# Mutating a nanobody against a Tupanvirus putative orfan

The target is a putative orfan protein from Tupanvirus.

Target sequence: MEKFPEDFTAEALRNKLDGSTDKCLSKYREKIYNGFKCATTNYFEIHIDKDYSDYINHLMNRELRQVGLQGQINVRIEEYIVGGENDPEFQEFTERYLIIKPLKID

Starting nanobody, numbered sequentially along the chain: QVQLQESGGGLVQAGGSLRLSCKASGIFLDQLVNTWYRQAPGKERELVALILPSGRIYTVDSVKGRFTISRDNVQNTVYLEMNNLKPEDTAVYYCNARRISLGLDYWGQGTQVTVSS

Computed backbone of the complex, before any changes:
Amino acid sequence: MEKFPEDFTAEALRNKLDGSTDKCLSKYREKIYNGFKCATTNYFEIHIDKDYSDYINHLMNRELRQVGLQGQINVRIEEYIVGGENDPEFQEFTERYLIIKPLKID
Amino acid sequence: QVQLQESGGGLVQAGGSLRLSCKASGIFLDQLVNTWYRQAPGKERELVALILPSGRIYTVDSVKGRFTISRDNVQNTVYLEMNNLKPEDTAVYYCNARRISLGLDYWGQGTQVTVSS
Repeated sequence: MEKFPEDFTAEALRNKLDGSTDKCLSKYREKIYNGFKCATTNYFEIHIDKDYSDYINHLMNRELRQVGLQGQINVRIEEYIVGGENDPEFQEFTERYLIIKPLKID
Repeated sequence: QVQLQESGGGLVQAGGSLRLSCKASGIFLDQLVNTWYRQAPGKERELVALILPSGRIYTVDSVKGRFTISRDNVQNTVYLEMNNLKPEDTAVYYCNARRISLGLDYWGQGTQVTVSS
């Protein structure tokens, strides 16, 4: 290839990133709102996958702050049970959560 | 209030298929480990399959290749697809959602699966 094709541009690359980001924000915005509908306290949490990056959290927090909320990523080691009821075996796994809570007013 | 509601049980001939559903309200299933258990008459309740919050699964050897656990996070529902059913699969199937670190342990009422020869 002696030179890049005309469609290899900064605009084309930005459009790919913007589309992926918008889909991710839309997915988690819906999930956060559903968590709010089920909340029984002044905070709640949702499970997040690897696609919820620090960059996504930054963008989401700009939206959350507009409604007086904040989101904090929390990584935890959890356990699950395998084996028989009389001889249970515990296994570990790591999961990521987003904790949504009111902003403090200082 | 947290509720788990199983459905999809019934009577089926050997070699047949069923899909069990467990719909949750009051909590998100993808925050918990979701497990299908079964209990045949006169036997202890046994683990069949589970799915982690991440979507990783574990299936016991006796049903591996025949039963598949899955979860729809939008519908907040976990499924057990059962194929090539055998008479020994006859049991009450229970949906469980558990998070040990928080002391959470929720159970459905169970759904009967009967496999005739």

Every structure and change in binding described here is a computed prediction, not a measurement.

## Q31D+R99N

Q31D+R99N is predicted to be severely damaging. In the parent, Q31 of CDR1 hydrogen-bonds to the backbone of target E45. R99 of CDR3 forms salt bridges with target E45 and E78 and rests against Y97, despite lying near the target's positive R76. The mutant cannot be placed reliably, plausibly because it removes a positive charge and adds a negative one beside these glutamates. The starting design remains the parent.

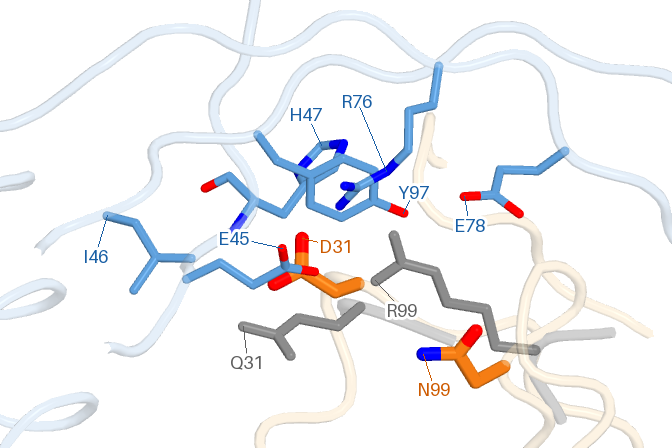
Q31D+R99N overlaid on the parent's pose, with old side chains gray, new ones orange and target residues, including E45, E78 and Y97, blue. Throughout, dashed lines are the polar contacts of just the one model drawn; some don't hold up in repeat predictions, and the text doesn't count them.

## L50M+L52Q+R99K

L50M+L52Q+R99K comes out far behind in the prediction and is dropped. The parent's CDR2 leucines both lie against target Y80, and L52 also meets target F93. No dependable complex emerges for the mutant. Glutamine may cover those rings poorly, and lysine, though positive, lacks arginine's broad head for bridging two glutamates. These effects cannot be separated here.

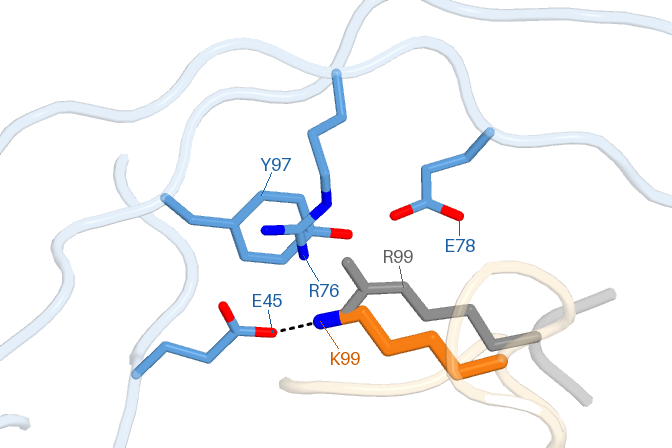
R99K beside target E45, R76, E78 and Y97.

## F28I+S54G

F28I+S54G is predicted to be advantageous and becomes the parent. In CDR1, I28 touches target N34 as phenylalanine did. In CDR2, G54 gives up serine's side-chain hydrogen bond to target E95 but keeps the backbone one. No new contact explains the gain, though glycine's flexibility might ease the loop's fit.

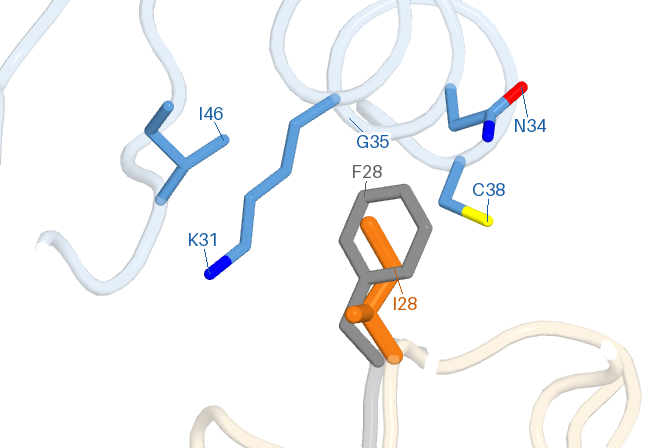
F28I near target K31, N34, G35 and C38.

## L52Y+P53H+R99L

L52Y+P53H+R99L is expected to be a much weaker binder, so the parent stays. Its L52 meets target Y80 and F93, while P53 fits against target H47, F93 and E95. The mutant's position is uncertain. Two larger rings could crowd CDR2, and leucine cannot replace R99's salt bridges.

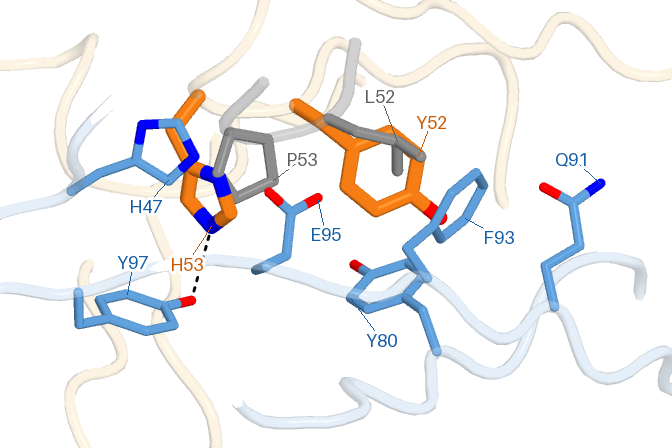
L52Y+P53H among target H47, Y80, F93 and E95.

## Q31I+P53Y

Q31I+P53Y is predicted to bind more weakly and is set aside. I31 trades the hydrogen bond to target E45 for packing against E45, I46 and Y97. Y53 keeps target H47 and E95 but exchanges F93 for E78.

Elsewhere, binder I28 leaves target N34, V33 leaves target F93, and G54 loses its bond to target E95. Such scattered losses suggest that the nanobody shifts, perhaps to accommodate tyrosine. New local contacts can carry a cost across the interface.

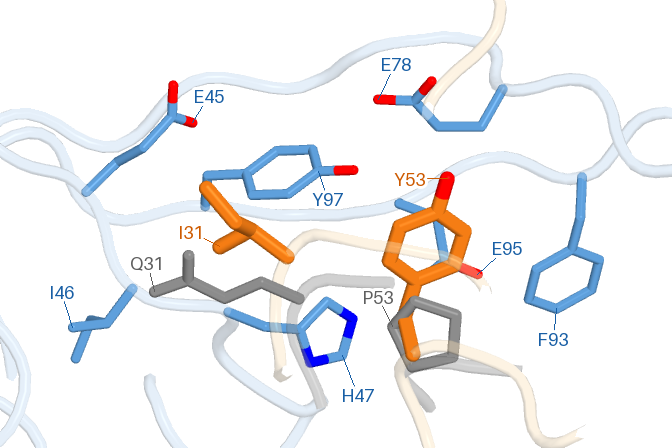
Q31I+P53Y with target E45, H47, E78, F93 and Y97.

## Q31L+Y58V+R98I

Q31L+Y58V+R98I is predicted to bind more tightly, and all three mutations carry forward. L31 replaces glutamine's hydrogen bond with packing against target E45, I46, H47 and Y97. V58 only grazes target Y80 and V82, where tyrosine lay against V82, and I98 retains little of arginine's contact with target I81.

Binder I28 gains target C38, while framework R45 loses its salt bridge to target E85 and P53 loses target E95. Leucine's fit against these target strands is an appealing explanation for the gain, but it is not tested alone.

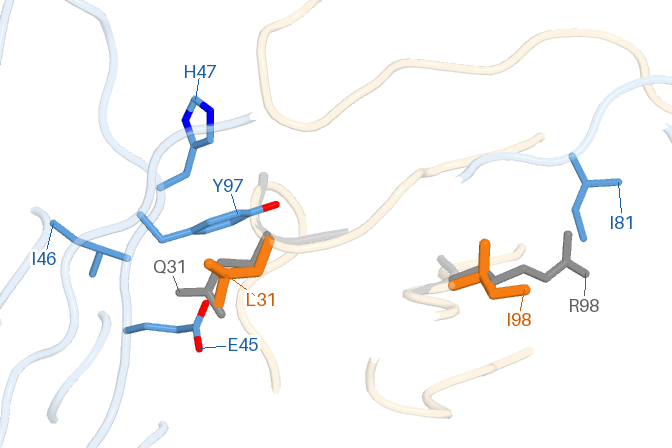
Q31L+R98I with target E45, I46, H47, I81 and Y97.

## I28V+L31Q+L50E

I28V+L31Q+L50E is far inferior by the score and is discarded. It yields no trustworthy pose. Valine shortens the side chain touching target N34 and C38, and glutamine presumably surrenders L31's packing. Since earlier parents dock with Q31, a stronger suspect is L50E, which would put a negative charge against target Y80.

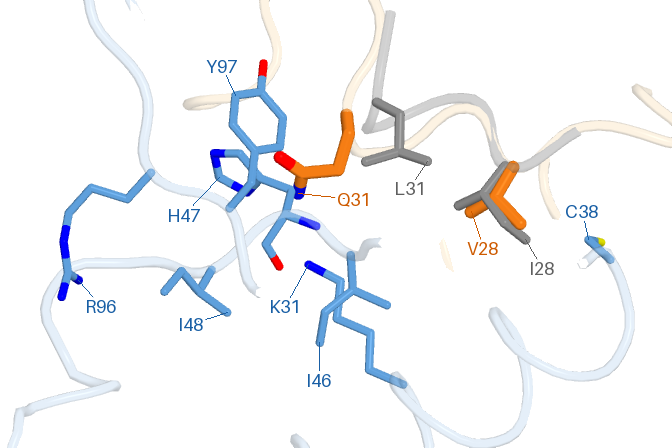
I28V+L31Q overlaid on the parent's pose, near target C38, I46, H47 and Y97.

## P53D+I98L

P53D+I98L is predicted to be highly damaging and is not kept. The parent's P53 sits against target H47 and F93, whereas I98 only brushes target I81. Without a reliable mutant structure, the likelier cause is aspartate, which removes proline's backbone constraint and brings a like charge near target E95.

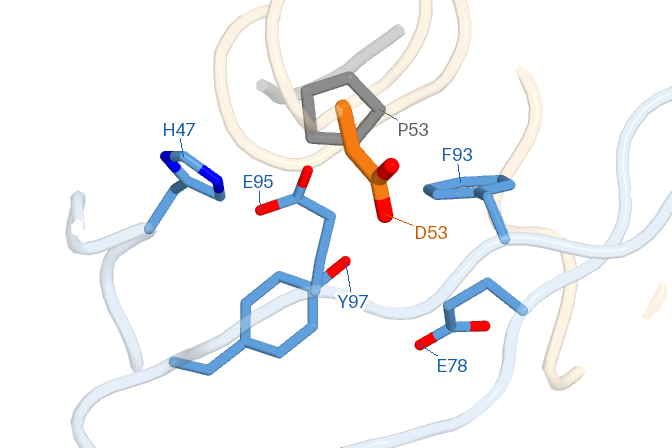
P53D overlaid on the parent's pose, beside target H47, F93 and E95.

## L52R+R56K

L52R+R56K is predicted to be tolerated, about level with the parent, which stays. R52 preserves leucine's contacts with target Y80 and F93, probably because arginine's long chain and flat head can also lie against aromatic rings. K56 loses R56's hydrogen bond to target Y80 and finds no lasting partner, while G54 gains a backbone hydrogen bond to target H47. These changes may offset each other.

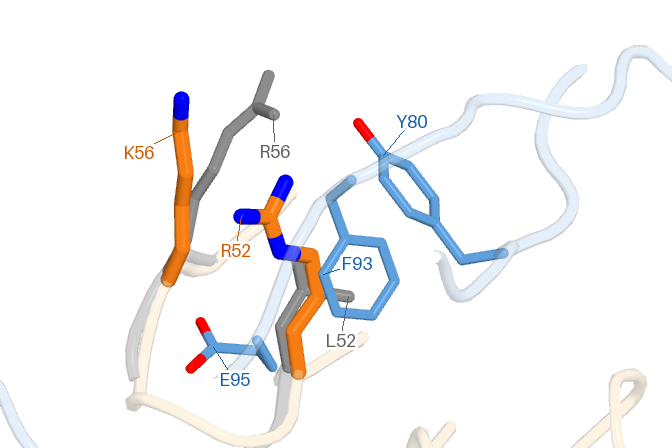
L52R+R56K beside target Y80, F93 and E95.

## R99Q+S101Y

R99Q+S101Y comes out well behind in the prediction, leaving the parent unchanged. Both original residues engage target E78, R99 by a salt bridge and S101 by a hydrogen bond. The mutant has no settled placement. Glutamine lacks the charge, and tyrosine probably holds its hydroxyl too far out to substitute for serine.

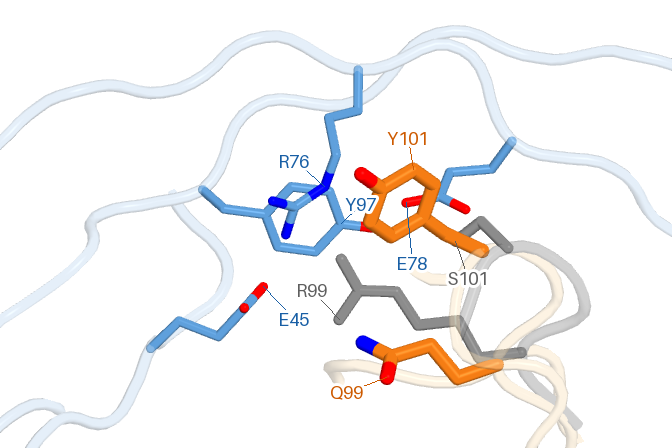
R99Q+S101Y overlaid on the parent's pose, near target E45, R76, E78 and Y97.

## I28S+D30L

I28S+D30L is expected to be a far weaker binder and is dropped. In the parent, I28 touches target N34 and C38, and D30 forms a salt bridge with K31 on the same target helix. The new contacts are unresolved, but serine offers less packing surface and leucine no charge, so CDR1 may lose its hold on the helix.

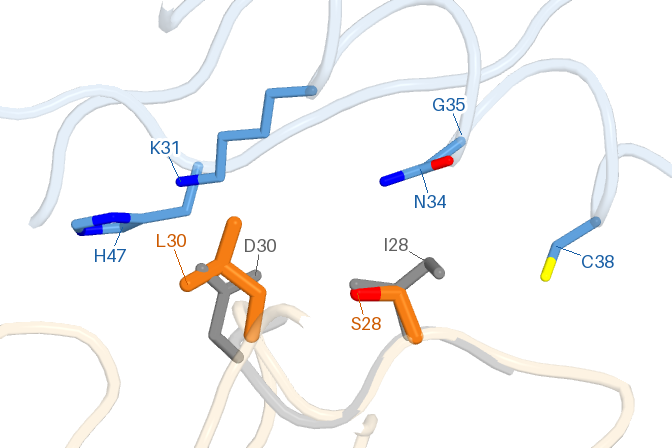
I28S+D30L overlaid on the parent's pose, near target K31, N34 and C38.

## R56S+R99N+S101P

R56S+R99N+S101P is predicted to bind much more weakly and is rejected. It replaces R56, hydrogen-bonded to target Y80, and both CDR3 partners of target E78. No credible complex results. Asparagine is neutral and proline cannot donate a hydrogen bond, so loss of this polar network is a reasonable explanation.

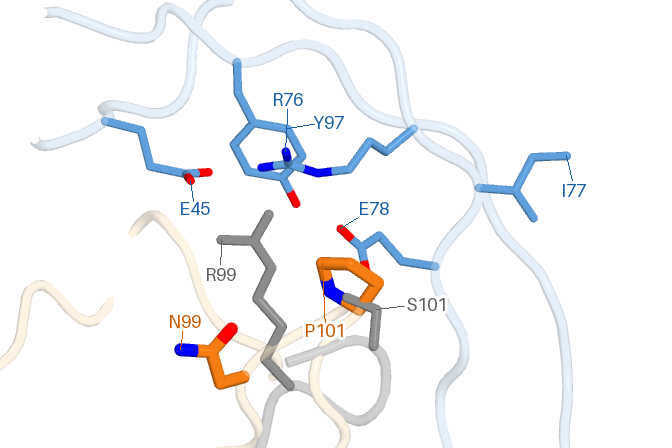
R99N+S101P overlaid on the parent's pose, near target E45, R76, E78 and Y97.

## G54L+S101N

By the score, G54L+S101N is greatly inferior, and the parent stands. Its G54 lightly touches target H47 and E95, and S101 bonds to target E78. The mutant cannot be positioned with confidence. Leucine may strain or crowd a turn that accepts glycine and serine, although asparagine could also disturb the bond to E78.

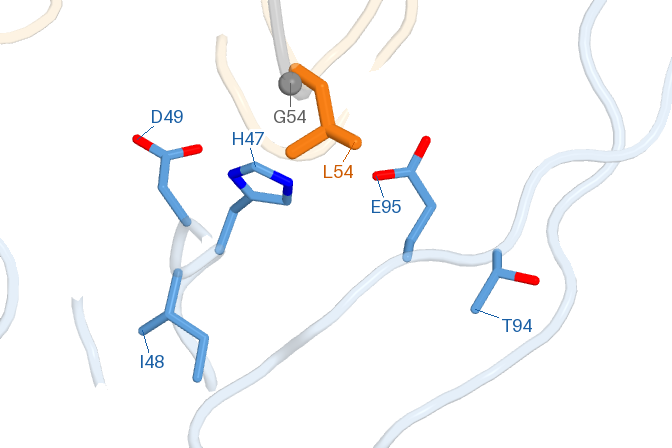
G54L near target H47, D49 and E95.

## D30G+L52D+V58P

D30G+L52D+V58P is predicted to be very damaging and goes no further. Its binding mode is unclear, but each mutation carries a risk. Glycine removes the salt bridge to target K31. Aspartate, unlike leucine or arginine, offers little surface to target Y80 and F93. Proline may distort the backbone where V58 skims target Y80 and V82.

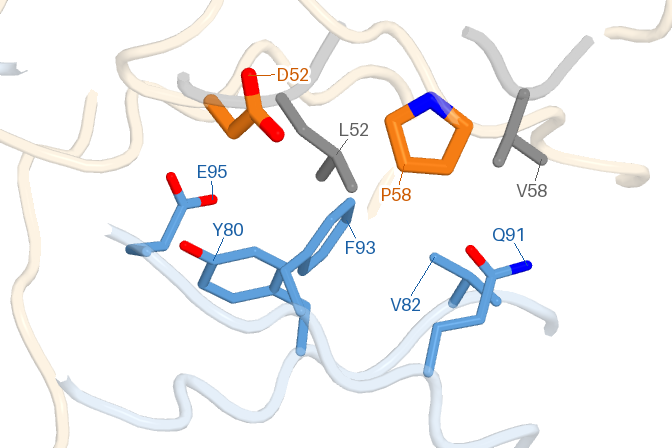
L52D+V58P beside target Y80, V82 and F93.

## D30Y+L31A+I100S

In the prediction, D30Y+L31A+I100S comes out far behind and is discarded. The parent's I100, in CDR3, nestles against target E79, I81 and F90, a largely hydrophobic patch that serine would cover poorly. Tyrosine cannot keep D30's salt bridge, and alanine trims away most of L31. With no dependable pose, any of these could contribute.

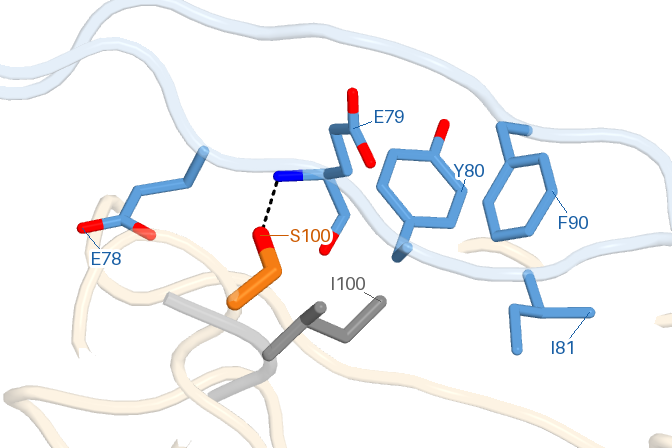
I100S among target E79, I81 and F90.

## I28L+S101T

I28L+S101T is expected to be a stronger binder and becomes the parent. L28 keeps target N34 and touches G35 in place of C38. T101 retains the hydrogen bond to target E78 and adds packing there, while P53 regains target E95. Threonine supplies a methyl group without sacrificing the hydroxyl, which may help, though either mutation could account for the gain.

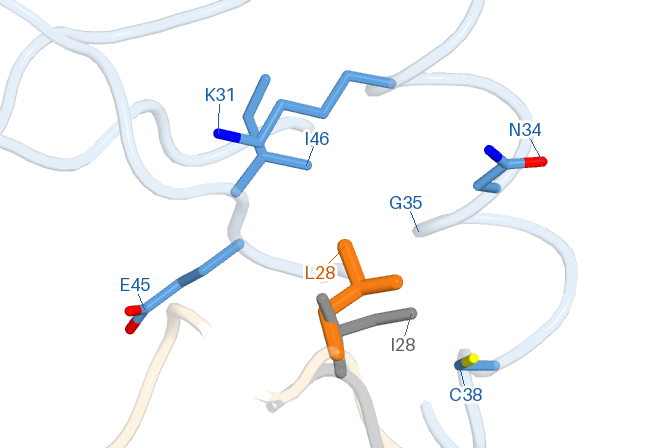
I28L beside target N34, G35 and C38.

## L28I+G54K

L28I+G54K is predicted to bind far more weakly and is not adopted. The parent's L28 meets target N34 and G35, and G54's backbone bonds to target E95. The mutant finds no convincing placement. Because earlier parents dock with I28, suspicion falls on lysine. As with G54L, a large side chain may not suit this turn, even with an acidic partner nearby.

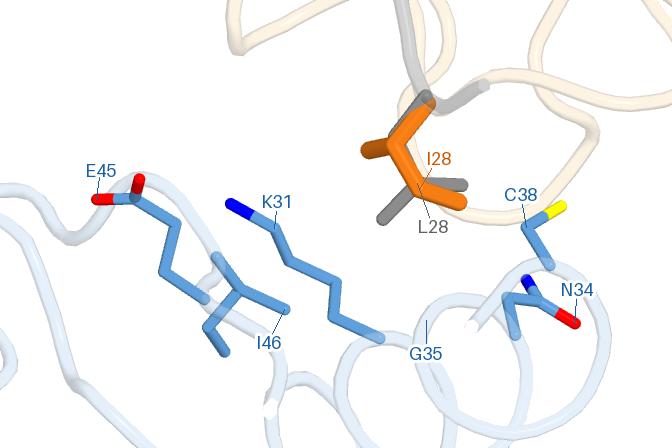
L28I beside target N34, G35 and C38.

## G26I+L50F

G26I+L50F is far inferior by the score, so the parent is retained. I26 in CDR1 only grazes target C38, as glycine did. F50 keeps target Y80 and adds V82, and L28 gains target C38. The contacts do not explain this result, a reminder that touching more of the target need not improve a design.

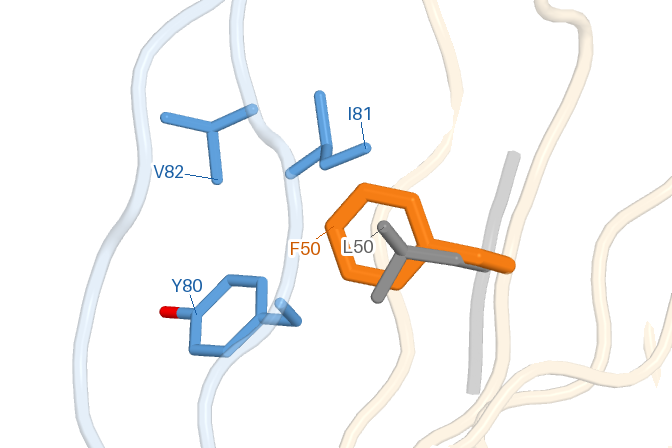
L50F beside target Y80, I81 and V82.

## G26L+L31F

G26L+L31F is predicted to be strongly damaging and is dropped. The parent's G26 scarcely reaches target C38, while L31 fits among target E45, I46, H47 and Y97. The mutant's geometry is unreliable. Phenylalanine may be too bulky for that site, or CDR1 may need glycine's flexibility at position 26.

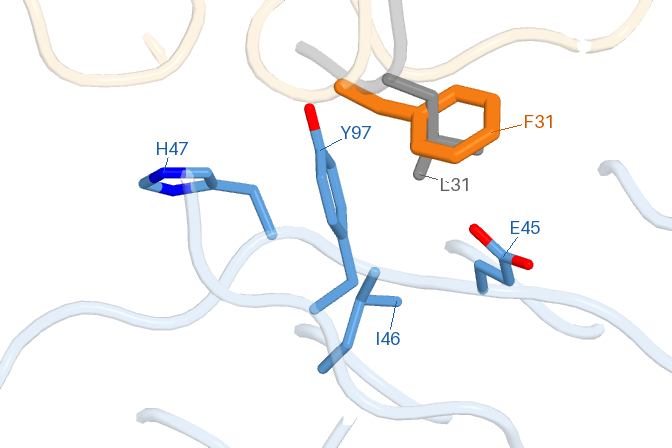
L31F among target E45, I46, H47 and Y97.

## F28L+Q31L+S54G+Y58V+R98I+S101T

The best design is the parent established by I28L+S101T. It comes out far ahead of the starting nanobody in the prediction, and its interface is modelled with moderate confidence.

Final sequence: QVQLQESGGGLVQAGGSLRLSCKASGILLDLLVNTWYRQAPGKERELVALILPGGRIVTVDSVKGRFTISRDNVQNTVYLEMNNLKPEDTAVYYCNAIRITLGLDYWGQGTQVTVSS

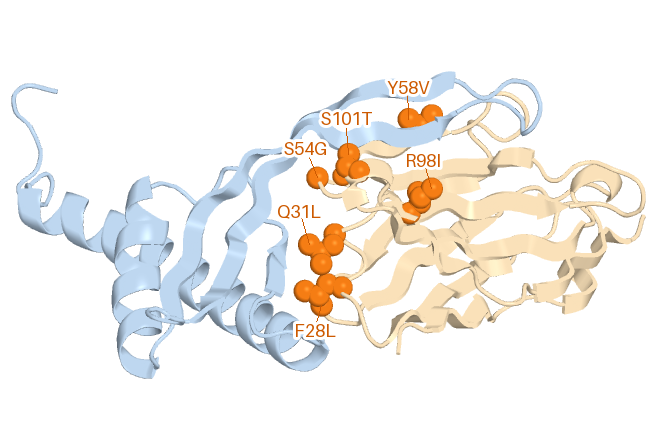
The final complex, with the target pale blue, the binder pale orange and side chains that differ from the start as orange spheres.

## What this target wants from a binder

In CDR3, the predictions favor arginine at 99 to bridge target E45 and E78, a small hydroxyl-bearing residue at 101 for target E78, and hydrophobic I100 against target I81 and F90. Every mutant replacing R99 falls far behind, even with lysine.

In CDR1, they favor aliphatic packing and a charge pair: L28 on the target helix, L31 against target E45, I46, H47 and Y97, and acidic D30 opposite target K31.

In CDR2, they favor L50 and L52, which join V33 in covering target Y80 and F93, with arginine tolerated at 52. Compact P53 and G54 sit beside target E95. Framework E44 and R45 reach target N86 and E85 in the final model, but their importance is untested.

The predictions argue against acidic residues at binder positions 31, 50, 52 and 53, bulky ones at 26, 53 and 54, and phenylalanine at 31 or 50. Because every mutant combines several mutations, each of these preferences remains an inference.